# Swapping residues in an antibody against an ArsR family regulator

The surface this antibody covered was a patch of short helices, a connecting loop and the edge of a strand. It belonged to a DNA-binding transcriptional regulator of the ArsR family from Verrucomicrobiae.

Target sequence: MMVELSAFGKALSHPARIAILHFMADKGEVPCLDIVAAVPLSQPACSRHVAELTKVGLLVARPDGNHVFYRLERASLARFCEAMSATLHPKTPLPLASLPTS

Starting heavy-chain and light-chain variable domains: VH: EVQLVESGGGVVQPGGSLRLSCAASGFTFSDYVMHWVRQAPGKGLEWVSVISINGYATYYADSVKGRFSISRDDSKNSLYLQMNSLRTEDTALYYCAKRSYYRDYERDTLYLALDVWGQGTTVTVSS VL: QSVLTQPPSASGTPGQRVTISCSGSSSIDDDYGINWYQQLPGTAPKLLIYSNNKRPSGVPDRFSGSKSGTSASLAISGLQSEDEADYYCAAILGNGKLVFGGGTKLTVL

Every structure and binding effect here is a model's prediction, and none was measured. Numbering runs sequentially along each chain and follows no antibody scheme. Each mutant was compared with the baseline, the best design up to that point.

## Heavy-chain T109N

With heavy-chain T109N, the antibody's predicted hold on the target loosened sharply. In CDR-H3, T109 had only grazed target L33 and Q43, yet the mutant could not be placed reliably. Such faint contacts do not explain the loss; perhaps the branched threonine helped shape the loop.

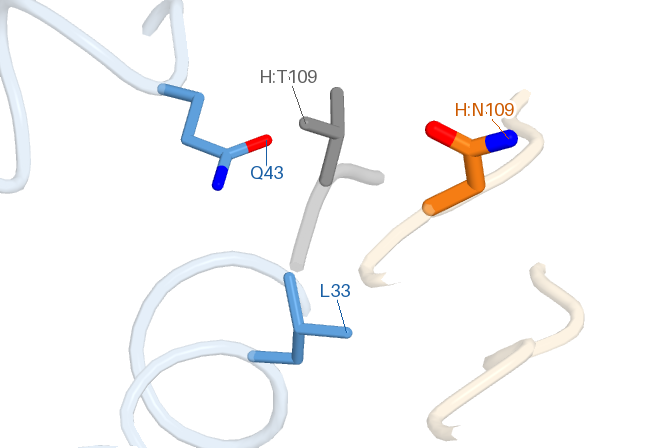
Heavy-chain T109N beside target L33 and Q43, with the old side chain gray, the new one orange and target residues blue. In every panel, a dashed line is a polar contact in that particular model; a bond that most other predictions lack is treated as absent in the text.

## Heavy-chain V33A and light-chain D31N

Under heavy-chain V33A and light-chain D31N, predicted affinity dropped steeply. In the first CDR of each chain, V33 had rested on target V39 and P40, and D31 on target P44. No trustworthy complex emerged. Either the smaller hydrophobic side chain or the lost charge could have been responsible.

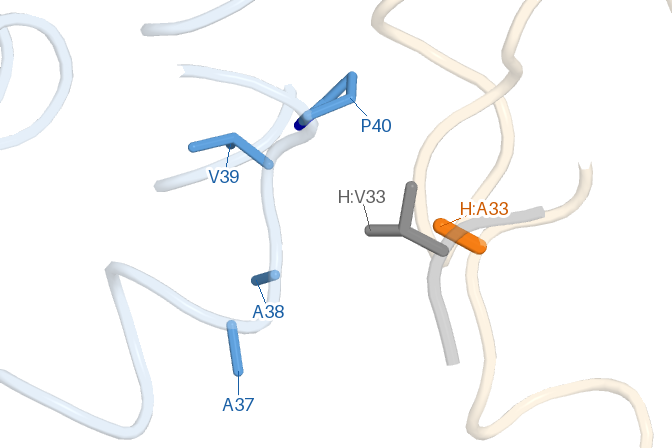
Heavy-chain V33A with target A37, A38, V39 and P40.

## Heavy-chain N54L and light-chain Y32S

Against the baseline, heavy-chain N54L with light-chain Y32S came out about equivalent in predicted binding. In CDR-H2, N54 had hydrogen-bonded to target H22 and the backbone of A19. Leucine gave up those bonds and lay against target H22 and F23, perhaps a fair trade. The light-chain serine only brushed target S42, where tyrosine had packed. Neither swap was kept.

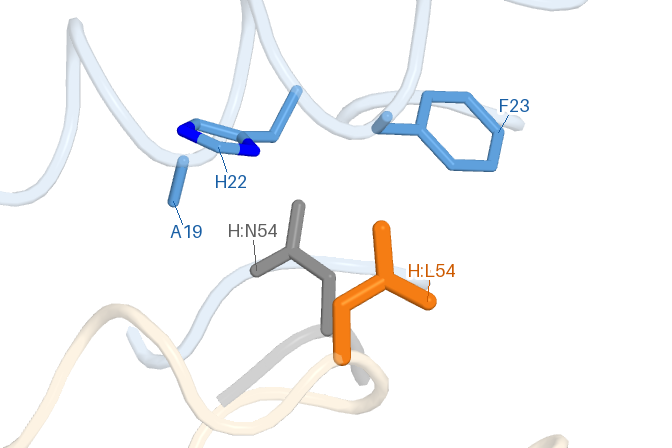
Heavy-chain N54L with target A19, H22 and F23.

## Heavy-chain L110F and light-chain N95I

Placed in the baseline, heavy-chain L110F and light-chain N95I shifted predicted binding very unfavorably. L110, in CDR-H3, had nestled against target V36 and A37 and made a backbone hydrogen bond to Q43, while N95 in CDR-L3 skimmed target L41. The mutant's placement was uncertain. A rigid ring may have been too bulky, though the swaps were not separated.

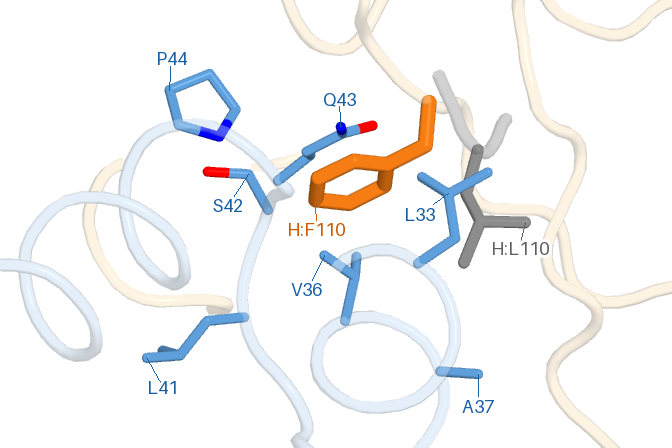
Heavy-chain L110F laid onto the earlier design's pose, near target V36, A37 and Q43.

## Heavy-chain S100G

The heavy-chain S100G mutant was predicted to be a stronger binder than the baseline. Neither residue at this CDR-H3 position touched the target steadily, so contacts offer no explanation. Glycine permits unusual backbone angles and may have let the loop settle more comfortably. This became the baseline.

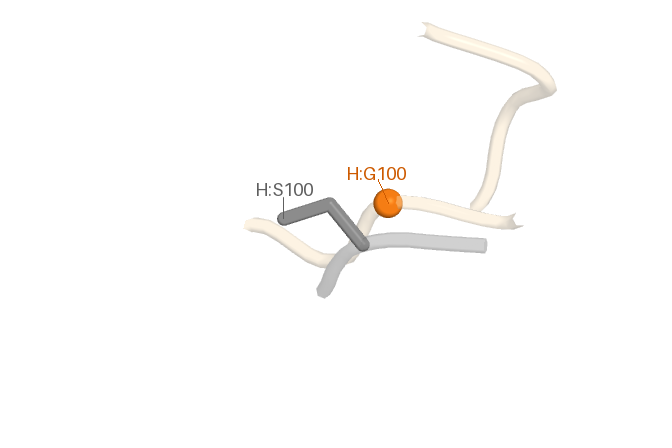
Heavy-chain S100G, with no target residue close enough to draw.

## Heavy-chain A57R and L110I

With heavy-chain A57R and L110I, the modelled grip weakened greatly. A57 in CDR-H2 had sat against target P40, and L110 against V36 and A37. The model found no dependable arrangement. Arginine brought charge to a nonpolar spot, and isoleucine moved a branch closer to the backbone; either could have spoiled the fit.

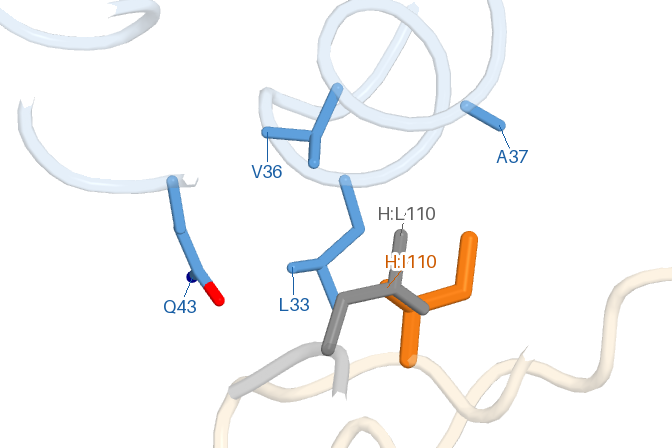
Heavy-chain L110I with target L33, V36, A37 and Q43.

## Heavy-chain S52K

Under heavy-chain S52K, computed affinity fell a long way. The small CDR-H2 serine had lightly touched target A19, A38, V39 and P40. The mutant had no convincing binding position, plausibly because a long, charged lysine could not fit among those nonpolar neighbors.

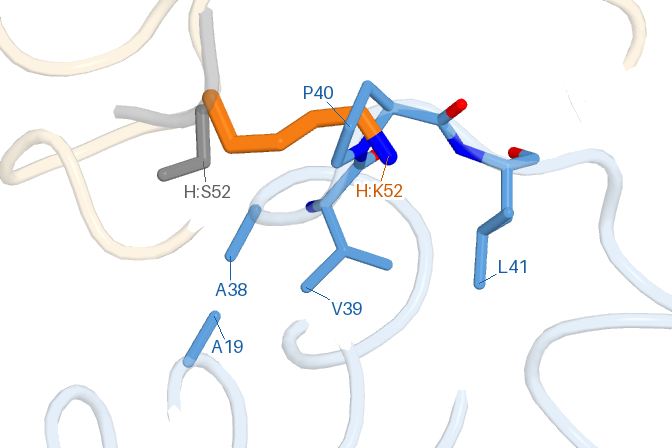
Heavy-chain S52K laid onto the earlier design's pose, near target A19, A38, V39 and P40.

## Heavy-chain L110R

Next to the baseline, heavy-chain L110R was predicted to bind far worse. Leucine's contacts with target V36, A37 and Q43 gave way to an unresolved interface. This swap came alone, so it implicated the position directly: the hydrophobic patch probably suited leucine's size and lack of charge.

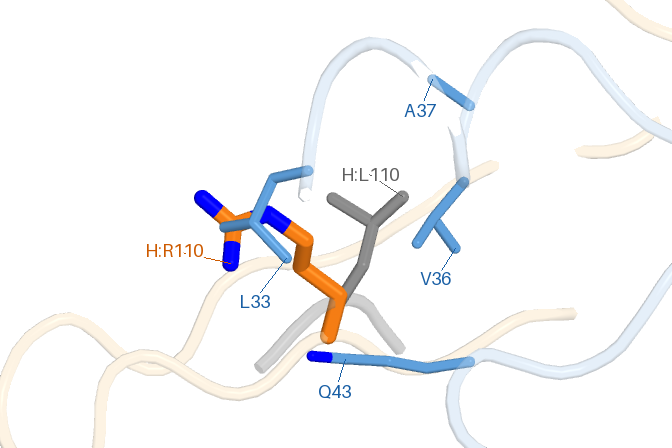
Heavy-chain L110R laid onto the earlier design's pose, near target L33, V36, A37 and Q43.

## Heavy-chain R99K and light-chain Y32F

Introducing heavy-chain R99K and light-chain Y32F moved predicted binding unfavorably. R99 in CDR-H3 had hydrogen-bonded to the backbone of target V36, A37, V39 and L41, whereas lysine merely grazed P40. The light-chain phenylalanine kept target S42 and added P44. Lysine may have left a charge poorly satisfied at the interface, but the paired swaps left the cause open.

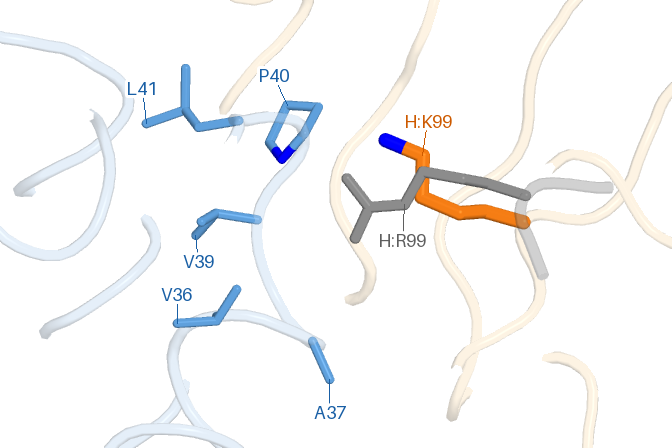
Heavy-chain R99K with target V36, A37, V39, P40 and L41.

## Heavy-chain D108T and light-chain D31G

The mutant carrying heavy-chain D108T and light-chain D31G was a much weaker predicted binder than the baseline. D108 in CDR-H3 had hydrogen-bonded to target H67 and, through its backbone, to Q43; D31 had met target P44. No reliable complex formed in the model. Losing either acidic side chain might have mattered.

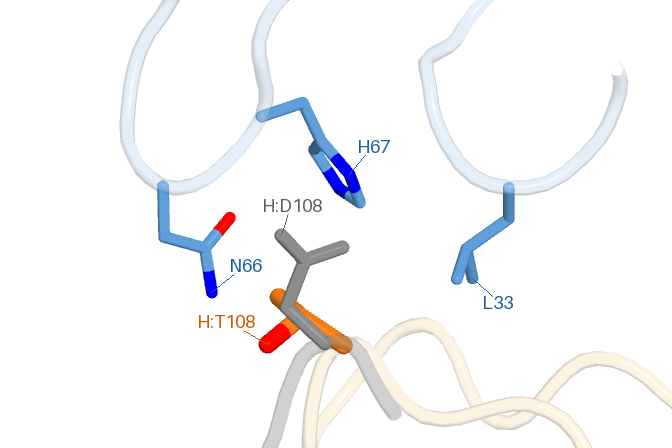
Heavy-chain D108T with target L33, N66 and H67.

## Light-chain G96L

With light-chain G96L, the predicted hold slackened drastically. This CDR-L3 glycine had just reached target P40 and L41, and the mutant could not be positioned with confidence. There may have been no room for a side chain, or the loop may have needed glycine's flexibility.

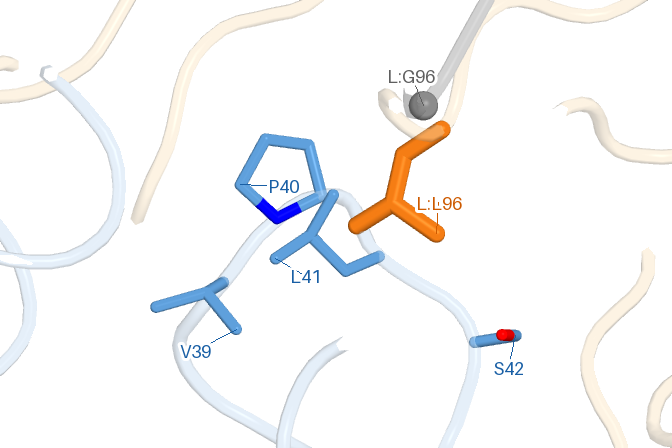
Light-chain G96L laid onto the earlier design's pose, near target V39, P40, L41 and S42.

## Heavy-chain I53V

Under heavy-chain I53V, predicted affinity went up. The shorter CDR-H2 side chain lost target F23 but kept both the packing and the backbone-to-backbone hydrogen bond with A38. Elsewhere, heavy-chain L112 gained target S42 and heavy-chain Y59 lost L41. The contacts give no clear reason, though valine may have eased crowding. The swap joined the baseline.

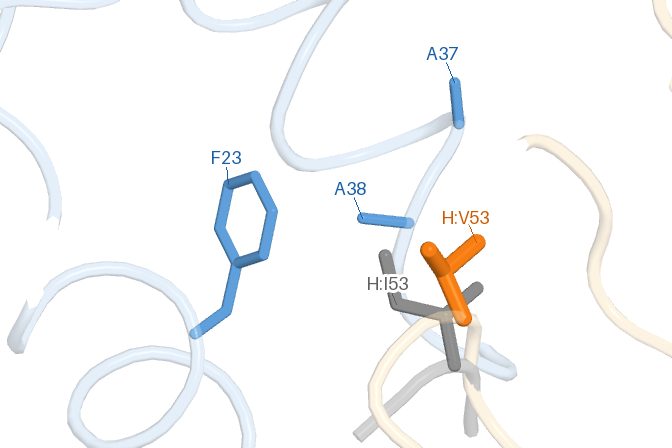
Heavy-chain I53V with target F23, A37 and A38.

## Light-chain D29W

Compared with the baseline, light-chain D29W was worse in predicted binding. The CDR-L1 aspartate had lain just within reach of target R48, while tryptophan found no steady partner. Heavy-chain L112 and light-chain I92 also lost target S42, although CDR-H2 gained contacts. Removing a negative charge near the arginine may have cost some attraction.

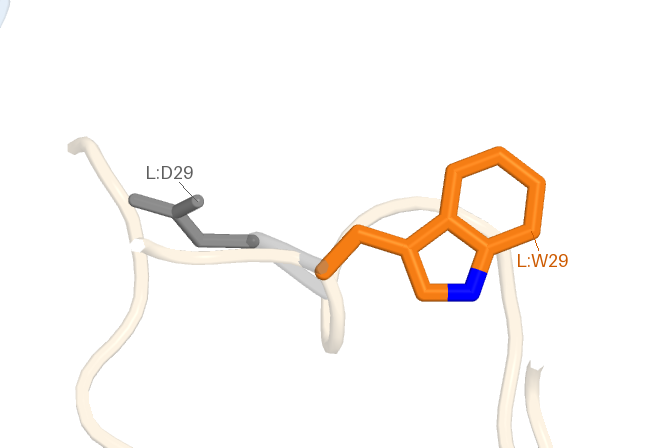
Light-chain D29W, with the old binder laid onto the new pose and no target residue close enough to draw.

## Heavy-chain A57L and D108E

Added to the baseline, heavy-chain A57L and D108E shifted predicted binding favorably. Alanine had reached only target P40, but leucine also covered P15, A16 and A19, a well-matched nonpolar surface. D108 by then only brushed the target; the longer glutamate packed against target L33 and H67 and restored the hydrogen bonds to H67 and Q43. Either could have helped, and both were carried forward.

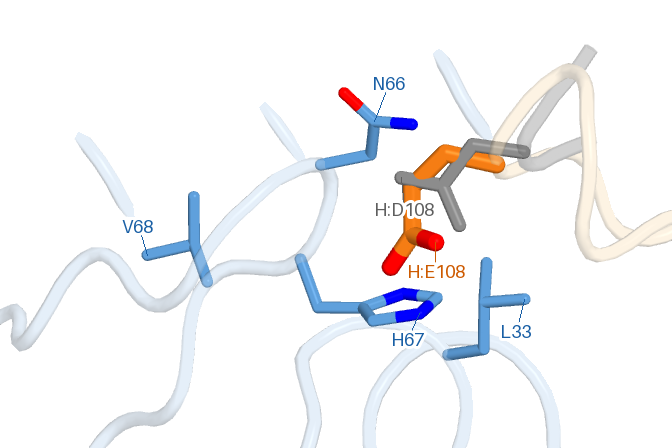
Heavy-chain D108E with target L33, N66, H67 and V68.

## Light-chain Y32D

The light-chain Y32D mutant was predicted to bind about as well as the baseline. Aspartate kept target S42 and hydrogen-bonded to the backbone of Q43. Light-chain D30 gained a salt bridge with target R48, while neighboring D31 lost P44. The changes may have cancelled out, and tyrosine stayed.

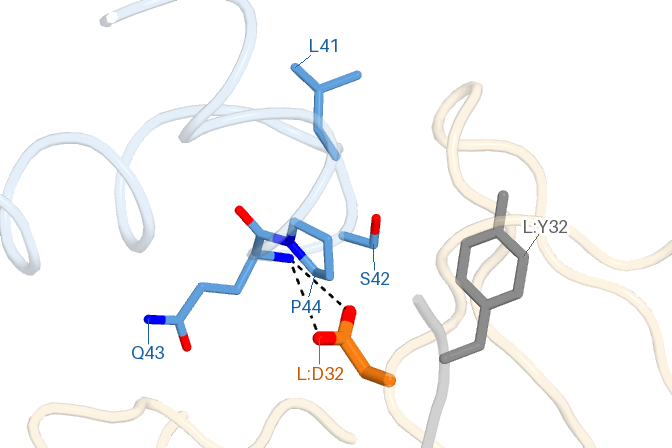
Light-chain Y32D with target L41, S42, Q43 and P44.

## Heavy-chain R99V

With heavy-chain R99V, the predicted hold was essentially unchanged. Valine made no steady contact, giving up arginine's hydrogen bonds to the backbone of target V36, A37 and V39. Heavy-chain Y101 gained a bond to target A37, and heavy-chain Y105 reached target L33, possibly compensating. Arginine was retained, but its lost bonds alone seemed a poor explanation for the earlier lysine result.

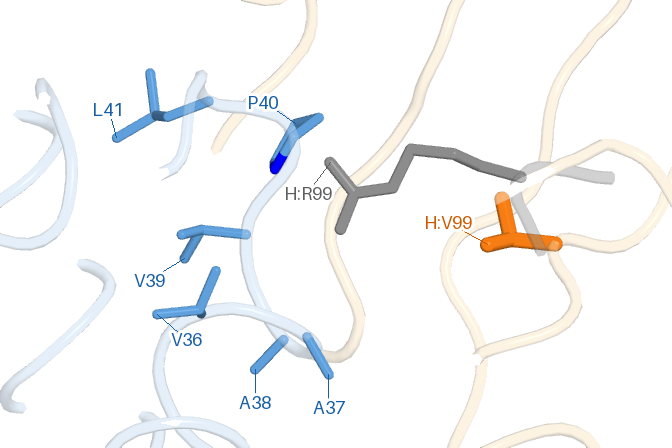
Heavy-chain R99V with target V36, A37, V39 and L41.

## Heavy-chain Y105W and L110H

Under heavy-chain Y105W and L110H, modelled affinity declined severely. In CDR-H3, tryptophan lost tyrosine's light touch on target H67. Histidine kept the backbone bond to target Q43 but left V36 and A37 for L33. Though not isolated here, that loss fitted the idea that this patch preferred leucine.

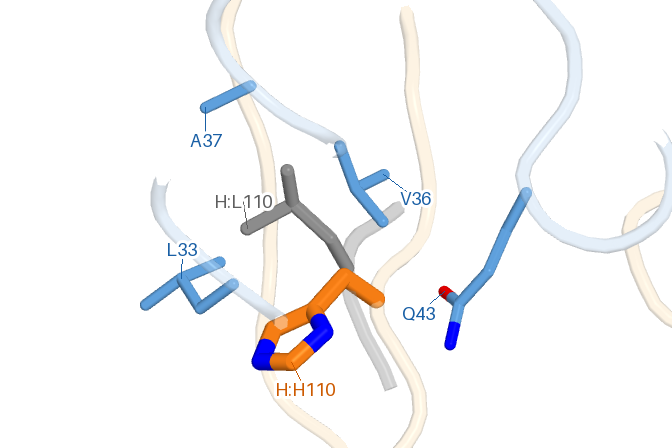
Heavy-chain L110H with target L33, V36, A37 and Q43.

## Heavy-chain Y101H and light-chain G94E

Against the baseline, heavy-chain Y101H with light-chain G94E was better in predicted binding. The CDR-H3 histidine rested on target A37, as tyrosine had. In CDR-L3, glycine had skimmed target L41, S42 and A45, whereas glutamate formed a salt bridge with R48. That charge pair was a plausible contributor, though never tested alone. Both swaps were kept.

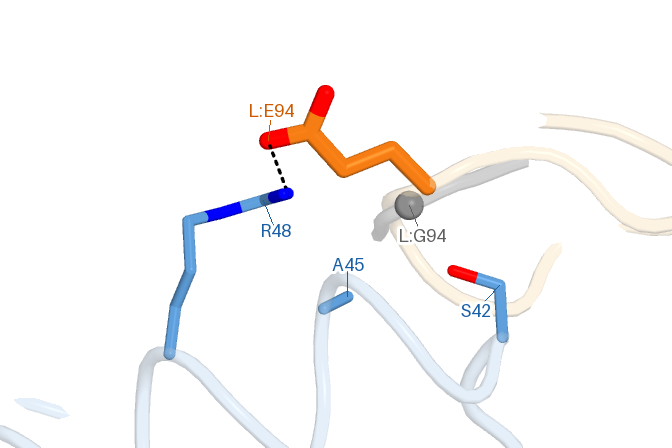
Light-chain G94E with target S42, A45 and R48.

## The resulting design

That last mutant was the best overall, predicted to bind far better than the start and with a confidently modelled interface. It carried heavy-chain I53V, A57L, S100G, Y101H and D108E, plus light-chain G94E.

Final sequences: VH: EVQLVESGGGVVQPGGSLRLSCAASGFTFSDYVMHWVRQAPGKGLEWVSVISVNGYLTYYADSVKGRFSISRDDSKNSLYLQMNSLRTEDTALYYCAKRGHYRDYERETLYLALDVWGQGTTVTVSS VL: QSVLTQPPSASGTPGQRVTISCSGSSSIDDDYGINWYQQLPGTAPKLLIYSNNKRPSGVPDRFSGSKSGTSASLAISGLQSEDEADYYCAAILENGKLVFGGGTKLTVL

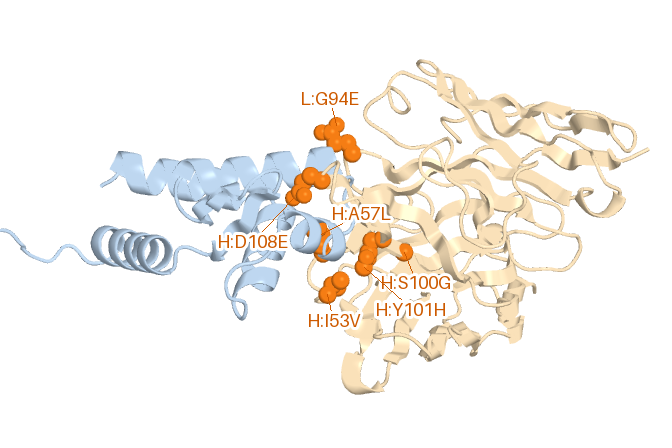
The whole final complex, with the target pale blue, the binder pale orange and side chains that differ from the start as orange spheres.

## What this target wants

The predictions favored a close, largely nonpolar fit around target V36 through P40. Heavy-chain V33, V50 and Y59 gathered around P40, V53 met A38, and L110 covered V36 and A37. Leucine at heavy-chain 57 extended this cover to target P15, A16 and A19. Every mutant that replaced L110 fared far worse, although only arginine was tried alone.

At the edges, the favored designs offered acidic side chains: heavy-chain E108 to target H67 and light-chain E94 to target R48, each introduced alongside another swap. Heavy-chain R103 paired with target D34 in both the starting and final designs. Heavy-chain 54 and 99 and light-chain 32 tolerated some very different side chains.

The predictions also favored glycine at heavy-chain 100 and argued against lysine at heavy-chain 52, asparagine at heavy-chain 109, leucine at light-chain 96 and tryptophan at light-chain 29. The original residues there all touched the target only lightly, so a faint contact was no sign that a position was free to change.